The target is an RNA polymerase sigma-70 region 4 domain-containing protein from bacteria.

Target sequence: MPDADDLIRRYCSKKDQAAFRRFYQHEAPRLWKYFVARGCDPDTAYDLLSESFLRFIQTVCKNPAAPLPLLYRIALNLRIDLHRRAQHWPVRMDPELLAAIPATESDPLAGETVLKAMQTLHGDEQNLLLMRYWIGLTHAEVAQAIGLPEGTVRRQAAAALHKLRGMLEP

Starting nanobody, numbered sequentially along the chain: QVQLVETGGGLVQPGGSLRLSCTASGFAIEYFTMTWYRQAPGKQRELVAVIYPFGNKTNYTDSVRGRFTISRDNTKNMVYLQMNSLKPEDTAVYYCNVRFSNSWGQGTQVTVSS

Predicted structure:
């Protein structure tokens, strides 16, 4: 989202609820898809989405510069803790649940073959590729989200992308 | 400041109905998975109903399915629990919360007895 910083600064400084709603409407479907791409069932993805935004609104106004790295850092930490959570009610994947997902601008990981190849990568490699190329965070933003130096992120993302290309080429 | 205040409890005969209300302040409920829990004396708190942020999809524990309905009014920032065909085993303190929040309100007492 190109104006995320501005929207969140307006939310924090002026309590601009319309600015937060615009941020949420754009970023929530993308975060939900991130959780699903990382192997969460749809019900778990809704719960992680809700908790991510709860923690986000509790902390973002302390330092509102770079809200997307903060959101994805929170999401990463919650995904790590998934196995410690209270049990979730089983939810079957069904058309009504899929239709409840808010529309997004695009899905950059088109094709079943790319998703299958992605799933064979190590979890850290999947996170890098999803954040960089699906979500569209810059290398600096991914570095902030993951807590690695930007140079390390550049090298690891390039290596992971090279692996993925090798899997997709004959 | 996230705050949730439950109201609408009371004493009702078996087969009766109550509507619980939850007023939220400090955040917009629209964006969150909202829940009702209940705690009977000497028992652990249990999840009763959930409403998700998208499409108002809902879910219920088996013992209340078909009798209870969770709903929300995002304009009023309120969550509701319509309880029909009440039974003595529904007697509990009922709590509203954001799913996974550790911050609990006072709850509202529901007592079902003849």
């Amino acid at each position: 989202m190109p104006d995320a910083d501005d929207l969140i600064r307006r939310y924090c400084s002026k309590k601009d609820q319309a600015a937060f709603r615009r941020f949420y409407q754009h970023e929530a479907p993308r975060l939900w898809k991130y959780f699903v791409a990382r192997g969460c069932d749809p019900d778990t993805a809704y719960d992680l989405l809700s908790e991510s935004f709860l923690r986000f609104i509790q902390t973002v106004c302390k330092n509102p510069a770079a809200p997307l790295p903060l959101l994805y850092r929170i999401a990463l930490n919650l995904r790590i803790d998934l196995h410690r959570r209270a049990q979730h009610w089983p939810v079957r994947m069904d058309p009504e649940l899929l239709a409840a997902i808010p529309a997004t601008e695009s899905d950059p990981l088109a094709g079943e073959t790319v998703l299958k190849a992605m799933q064979t990568l190590h979890g850290d490699e999947q996170n890098l590729l999803l954040m960089r190329y699906w979500i569209g965070l810059t290398h600096a933003e991914v570095a902030q989200a993951i807590g690695l130096p930007e140079g390390t992120v550049r090298r690891q993302a390039a290596a992971a992308l090279h692996k993925l290309r090798g899997m997709l080429e004959p | 400041q996230v705050q949730l205040v439950e109201t609408g409890g009371g004493l009702v005969q078996p087969g009766g109905s109550l509507r619980l209300s939850c007023t939220a302040s400090g955040f917009a409920i629209e964006y969150f998975t909202m829940t009702w829990y209940r705690q009977a004396p000497g028992k652990q708190r249990e999840l009763v109903a959930v409403i998700y942020p998208f499409g108002n999809k809902t879910n219920y524990t088996d013992s209340v399915r078909g009798r209870f309905t969770i709903s929300r009014d995002n304009t009023k920032n309120m969550v509701y629990l319509q309880m029909n065909s009440l039974k003595p085993e529904d007697t509990a303190v009922y709590y509203c919360n954001v799913r996974f929040s550790n911050s609990w309100g006072q709850g509202t007492q529901v007592t079902v007895s003849s």

All structures and binding effects here are model predictions, and experiments might show something different.

The first trial changes the nanobody's CDR1 with E30P/Y31L, and computed binding falls sharply against the starting design, our initial reference. There, E30 forms a salt bridge with target R21, while Y31 lies against target F20, R21 and Y24 and hydrogen-bonds to Y24 through the backbone. The variant cannot be placed reliably. Proline removes the charge and constrains the loop, and leucine offers less surface than tyrosine, so either could be responsible.

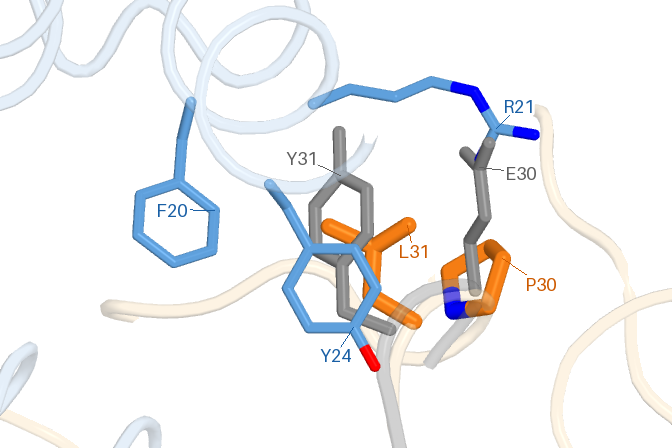
E30P/Y31L near target F20, R21 and Y24, with old side chains in gray, new ones in orange and target residues in blue. Only one of the repeated predictions is pictured each time, with dashes for its possible hydrogen bonds; the text goes by what most predictions agree on, which may be fewer bonds.

F32L/F100Y is predicted to be tolerated, with no real gain, so the reference stays. In CDR1, F32 covers a hydrophobic patch of target F53, L54 and I57, where the smaller leucine reaches only L54. In CDR3, F100 rests against target D47 and E51, and tyrosine keeps just D47. Those lost contacts appear to cost little.

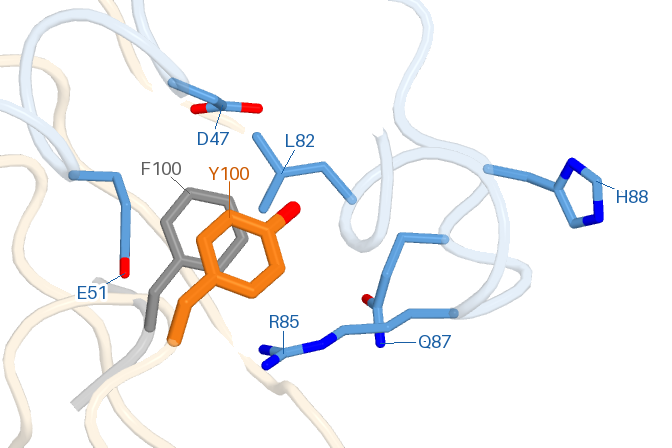
F100Y beside target D47, E51 and R85.

With Y31M/F32L, computed binding is about level, and neither change is kept. Methionine reproduces the contacts of Y31 with target F20, R21 and Y24, including the backbone hydrogen bond. L32 now meets target S50, F53 and L54. Nonpolar side chains can evidently stand in for both rings.

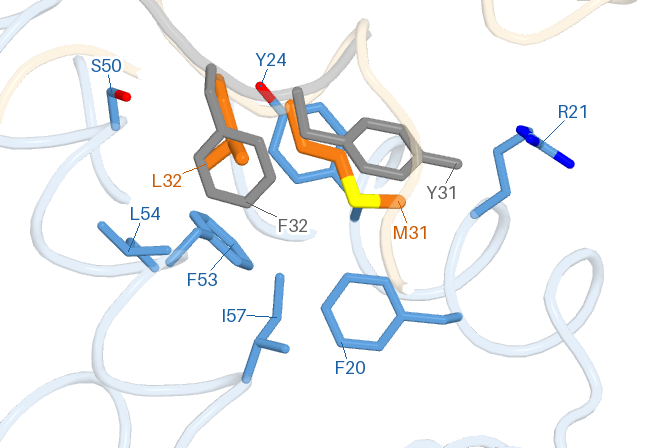
Y31M/F32L among target F20, R21, Y24, S50, F53 and L54.

Y31H/P53L gives a poorer predicted binder. Histidine puts a smaller, more polar ring where Y31 met target F20 and Y24. P53, in CDR2, only grazes target Y24, but its rigidity may help shape the loop. The model finds no dependable binding arrangement, and the two effects cannot be separated.

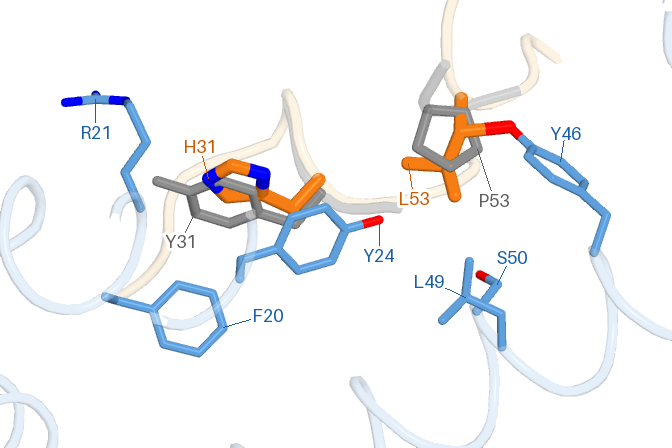
Y31H/P53L with target F20, R21, Y24 and Y46.

Next comes F32G/Y52M, which is predicted to impair binding. Glycine leaves no side chain to cover target F53, L54 and I57, and methionine replaces the CDR2 ring that lies against target D43 and Y46. Weakening both patches at once may be why the model cannot settle on a complex.

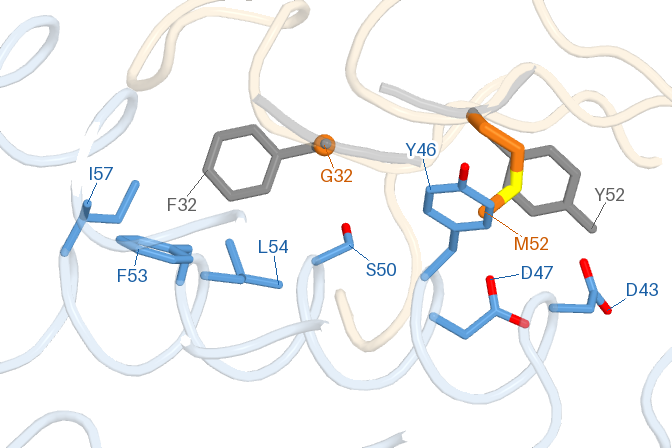
F32G/Y52M laid onto the reference pose, with target D43, Y46, F53, L54 and I57.

At the same positions, F32M/Y52P is also less likely to bind, by the model, and its placement is again uncertain. Methionine keeps position 32 nonpolar, but proline removes the ring facing target D43 and Y46 and could distort CDR2. Losing Y52 is common to both trials, though it is never tested alone.

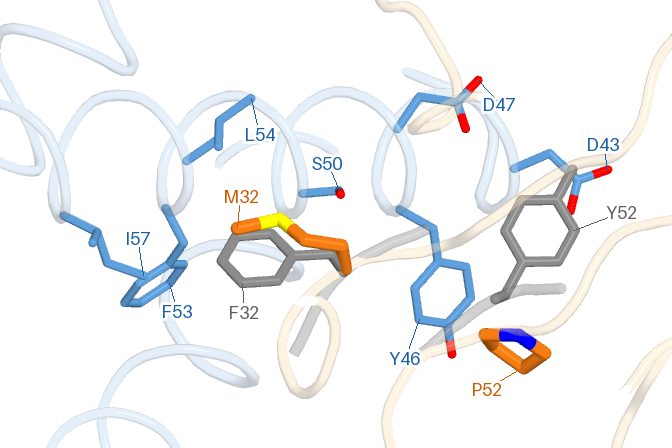
F32M/Y52P near target D43, Y46, F53, L54 and I57.

F100R/S101T, in CDR3, is a much better predicted binder and becomes the reference. F100 had set a nonpolar ring against the acidic target residues D47 and E51, whereas arginine forms a salt bridge with E51. T101 brushes target L54, where serine had no lasting contact. Charge pairing is a plausible source of the gain, though threonine may contribute. The gain comes despite two close approaches of positive charges: R100 to target R85, and framework R65 to target R92.

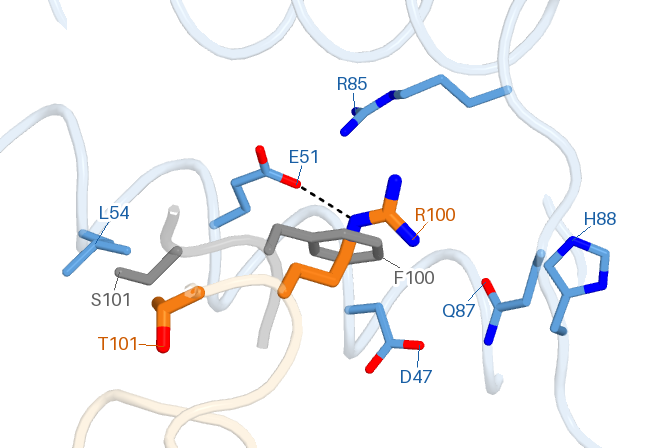
F100R/S101T with target D47, E51, L54 and R85.

With K57R/R100K, computed binding goes up again, and this design takes over as the reference. In CDR2, K57 lay against target Y46 and L97. Arginine keeps Y46 and adds a salt bridge to target D43, which suits its broad, charged tip. K100 still touches target E51, without the salt bridge but also without crowding target R85. Either change could explain the improvement, and the E51 bridge itself seems dispensable.

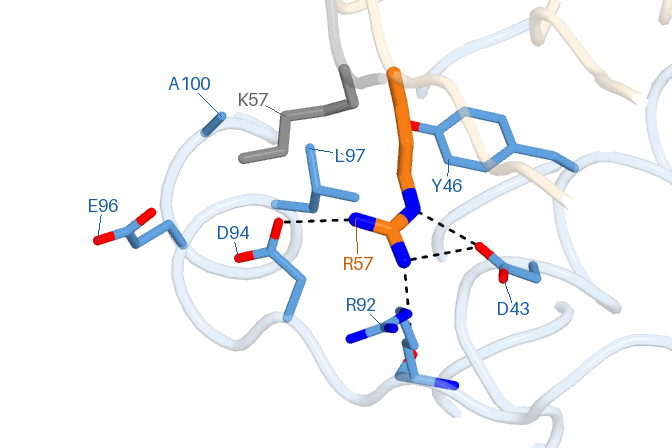
K57R beside target D43, Y46 and L97.

Y52Q/N59Y, both in CDR2, is predicted to be very damaging. Glutamine stays against target Y46 and hydrogen-bonds to target D43, while Y59 finds no steady partner, losing the light touch N59 had on D43. The nanobody also moves. Its F54 gains contact with target P29 and a backbone hydrogen bond to Y46, and K100 reaches target D47. However, its F32 leaves target F53 and I57, and T33 loses a hydrogen bond to D47. The new contacts apparently do not make up for this.

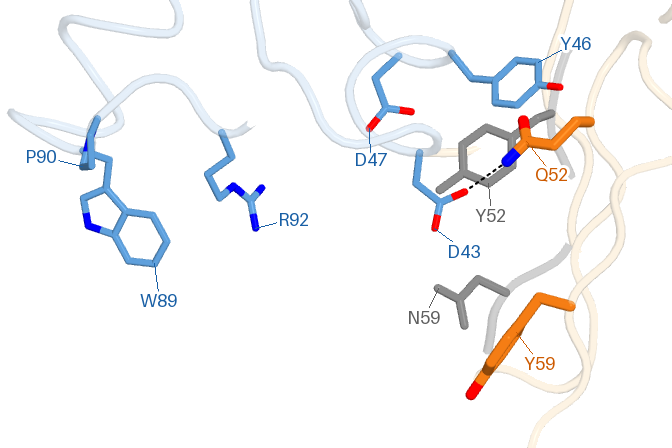
Y52Q/N59Y with target D43, Y46, D47 and W89.

For R57H/N59W, computed binding goes down. Histidine gives up the salt bridge to target D43, instead hydrogen-bonding to target Y46 and touching M93 and L97, while tryptophan reaches target V91. The nanobody slides with much the same result as before: CDR2 gains contacts, while F32 and T33 lose the same ones. Both trials put a large aromatic at position 59, which suggests that bulk there displaces the nanobody.

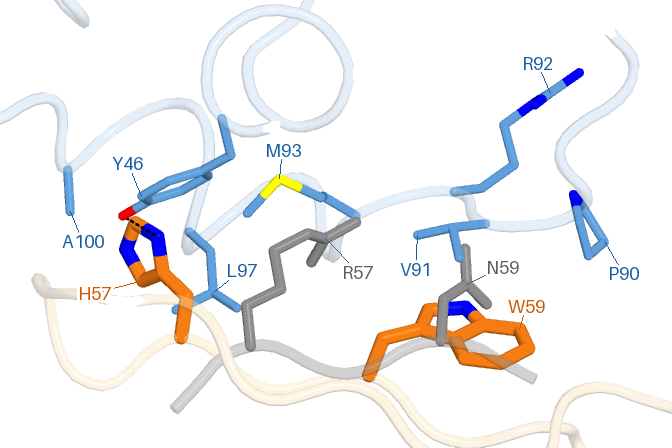
R57H/N59W near target Y46, V91, M93 and L97.

T33E/R99Y makes a far poorer predicted binder, with no reliable placement. In the reference, T33 of CDR1 hydrogen-bonds to target D47 and, through the backbone, to target S50, while R99 of CDR3 forms a salt bridge with D47. The changes remove that positive partner and bring a negative charge near the aspartate, probably turning attraction into repulsion.

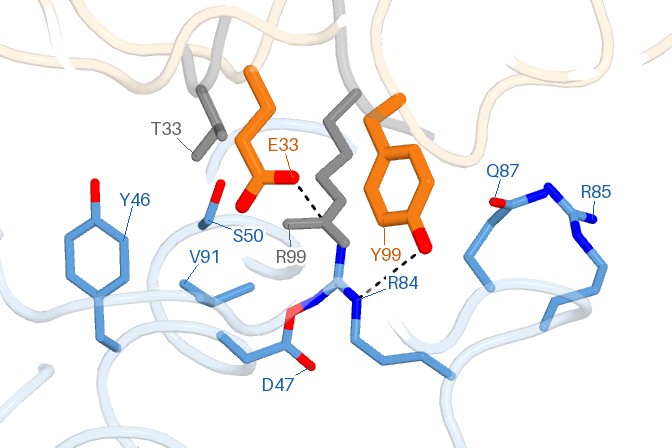
T33E/R99Y around target Y46, D47 and S50.

P53L/R99K is predicted to impair binding severely, and the model cannot position it with confidence. P53 sits against target Y46 in this reference. Lysine preserves the charge facing target D47, but lacks arginine's flat, multi-pronged hydrogen-bonding group. That difference may matter, or the cost may lie with P53L, which was also part of an earlier setback.

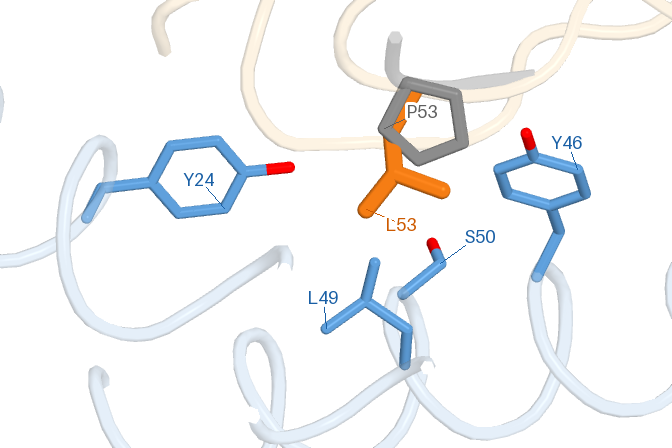
P53L laid onto the reference pose, with target Y24, Y46, L49 and S50.

By the model, T33Y/F54V is much less likely to bind, and no convincing complex emerges. Tyrosine is probably too large for the spot where T33 meets target D47 and S50. In CDR2, valine likely falls short of the nonpolar surface that F54 covers, made of target A28, Y46 and L49.

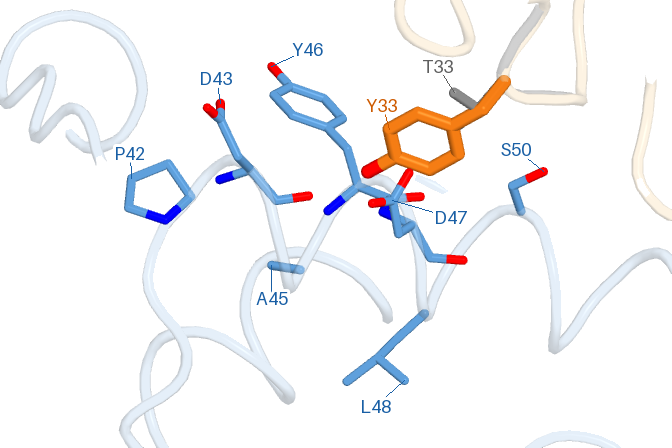
T33Y laid onto the reference pose, with target D43, Y46, D47 and S50.

Computed binding drops steeply with Y52R/F54P. Arginine makes a salt bridge to target D47 and stays against D43, but loses the tyrosine's contact with target Y46. Proline at 54 keeps only Y46, abandoning target A28 and L49, and neighbouring P53 comes away from Y46. Y31 gains a hydrogen bond to target R21. The added polar interactions seem a poor exchange for the lost nonpolar contact.

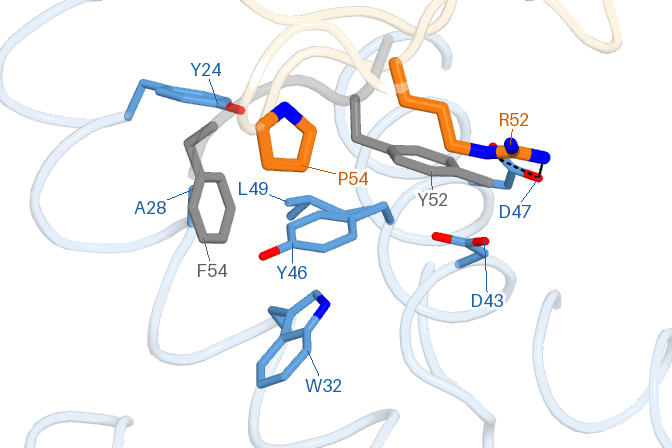
Y52R/F54P with target A28, D43, Y46, D47 and L49.

F27T/F54M is predicted to be advantageous and becomes the reference. M54 keeps the contacts with target A28, Y46 and L49 and extends to target Y24, P29 and W32. A flexible nonpolar chain may follow this hollow more closely than a rigid ring can. Position 27, in CDR1, makes no steady target contact before or after, so methionine is the likelier cause, though an indirect effect of threonine remains possible.

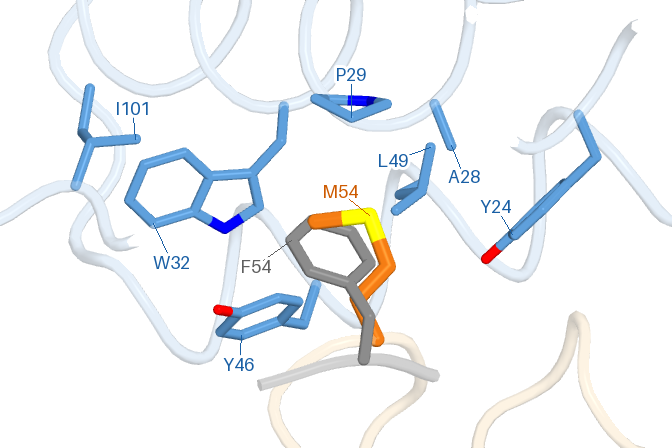
F54M among target Y24, A28, P29, W32, Y46 and L49.

Y31R/F32M is predicted to be strongly damaging, leaving the nanobody's position uncertain. Y31 had rested on target F20 and Y24, and F32 on target F53, L54 and I57. Arginine brings a positive charge to an aromatic patch beside target R21, a plausible penalty, although methionine at 32 may share the blame.

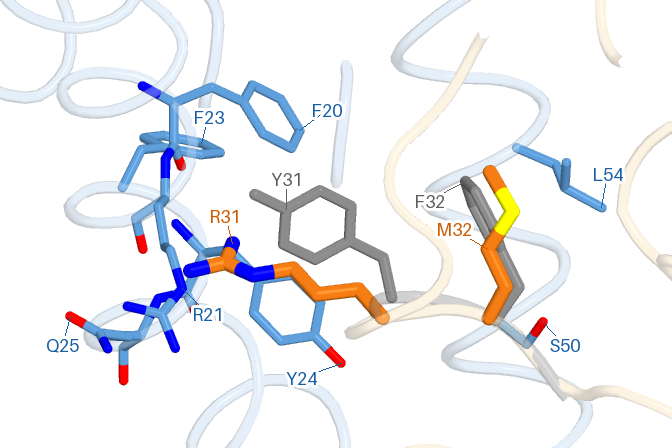
Y31R/F32M laid onto the reference pose, with target F20, R21, Y24 and L54.

The best design overall carries F27T/F54M/K57R/F100K/S101T. It is a far better predicted binder than the start, and its interface is modelled with confidence.

Final sequence: QVQLVETGGGLVQPGGSLRLSCTASGTAIEYFTMTWYRQAPGKQRELVAVIYPMGNRTNYTDSVRGRFTISRDNTKNMVYLQMNSLKPEDTAVYYCNVRKTNSWGQGTQVTVSS

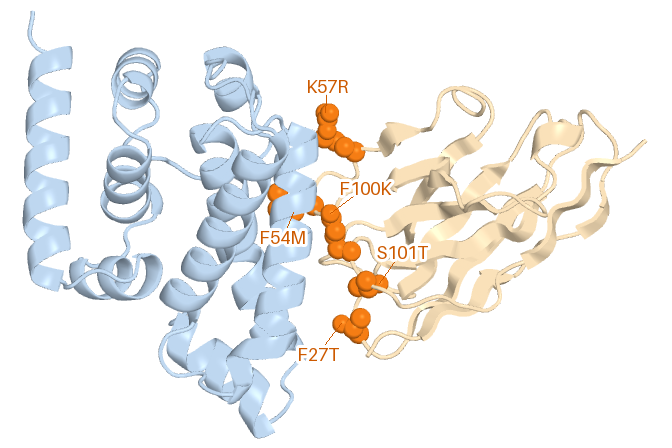
The final complex, with the target in pale blue, the nanobody in pale orange and side chains that differ from the start as orange spheres.

The predictions favor a binder that covers the nonpolar patches on this target's helices and complements its charges. In CDR1, position 31 suits tyrosine or methionine against target F20 and Y24, and position 32 suits phenylalanine or leucine near target L54, with E30 pairing with target R21. In CDR2, Y52 and P53 lie against target Y46, and a long, flexible nonpolar residue at 54 reaches the hollow around target A28, W32 and L49.

Along the acidic stretch, the model prefers R57 for target D43, R99 and a small polar T33 for target D47, and a basic residue at 100 for target E51, although K100 ends up near target R85 in the final design. T101 adds contact with target L54.

Since changes were always tried in pairs, the warnings are inferences. The predictions argue against charge or bulk at 33, large aromatics at 59, short side chains at 54, arginine at 31, new prolines in the contact loops, and replacing Y52, P53 or R99.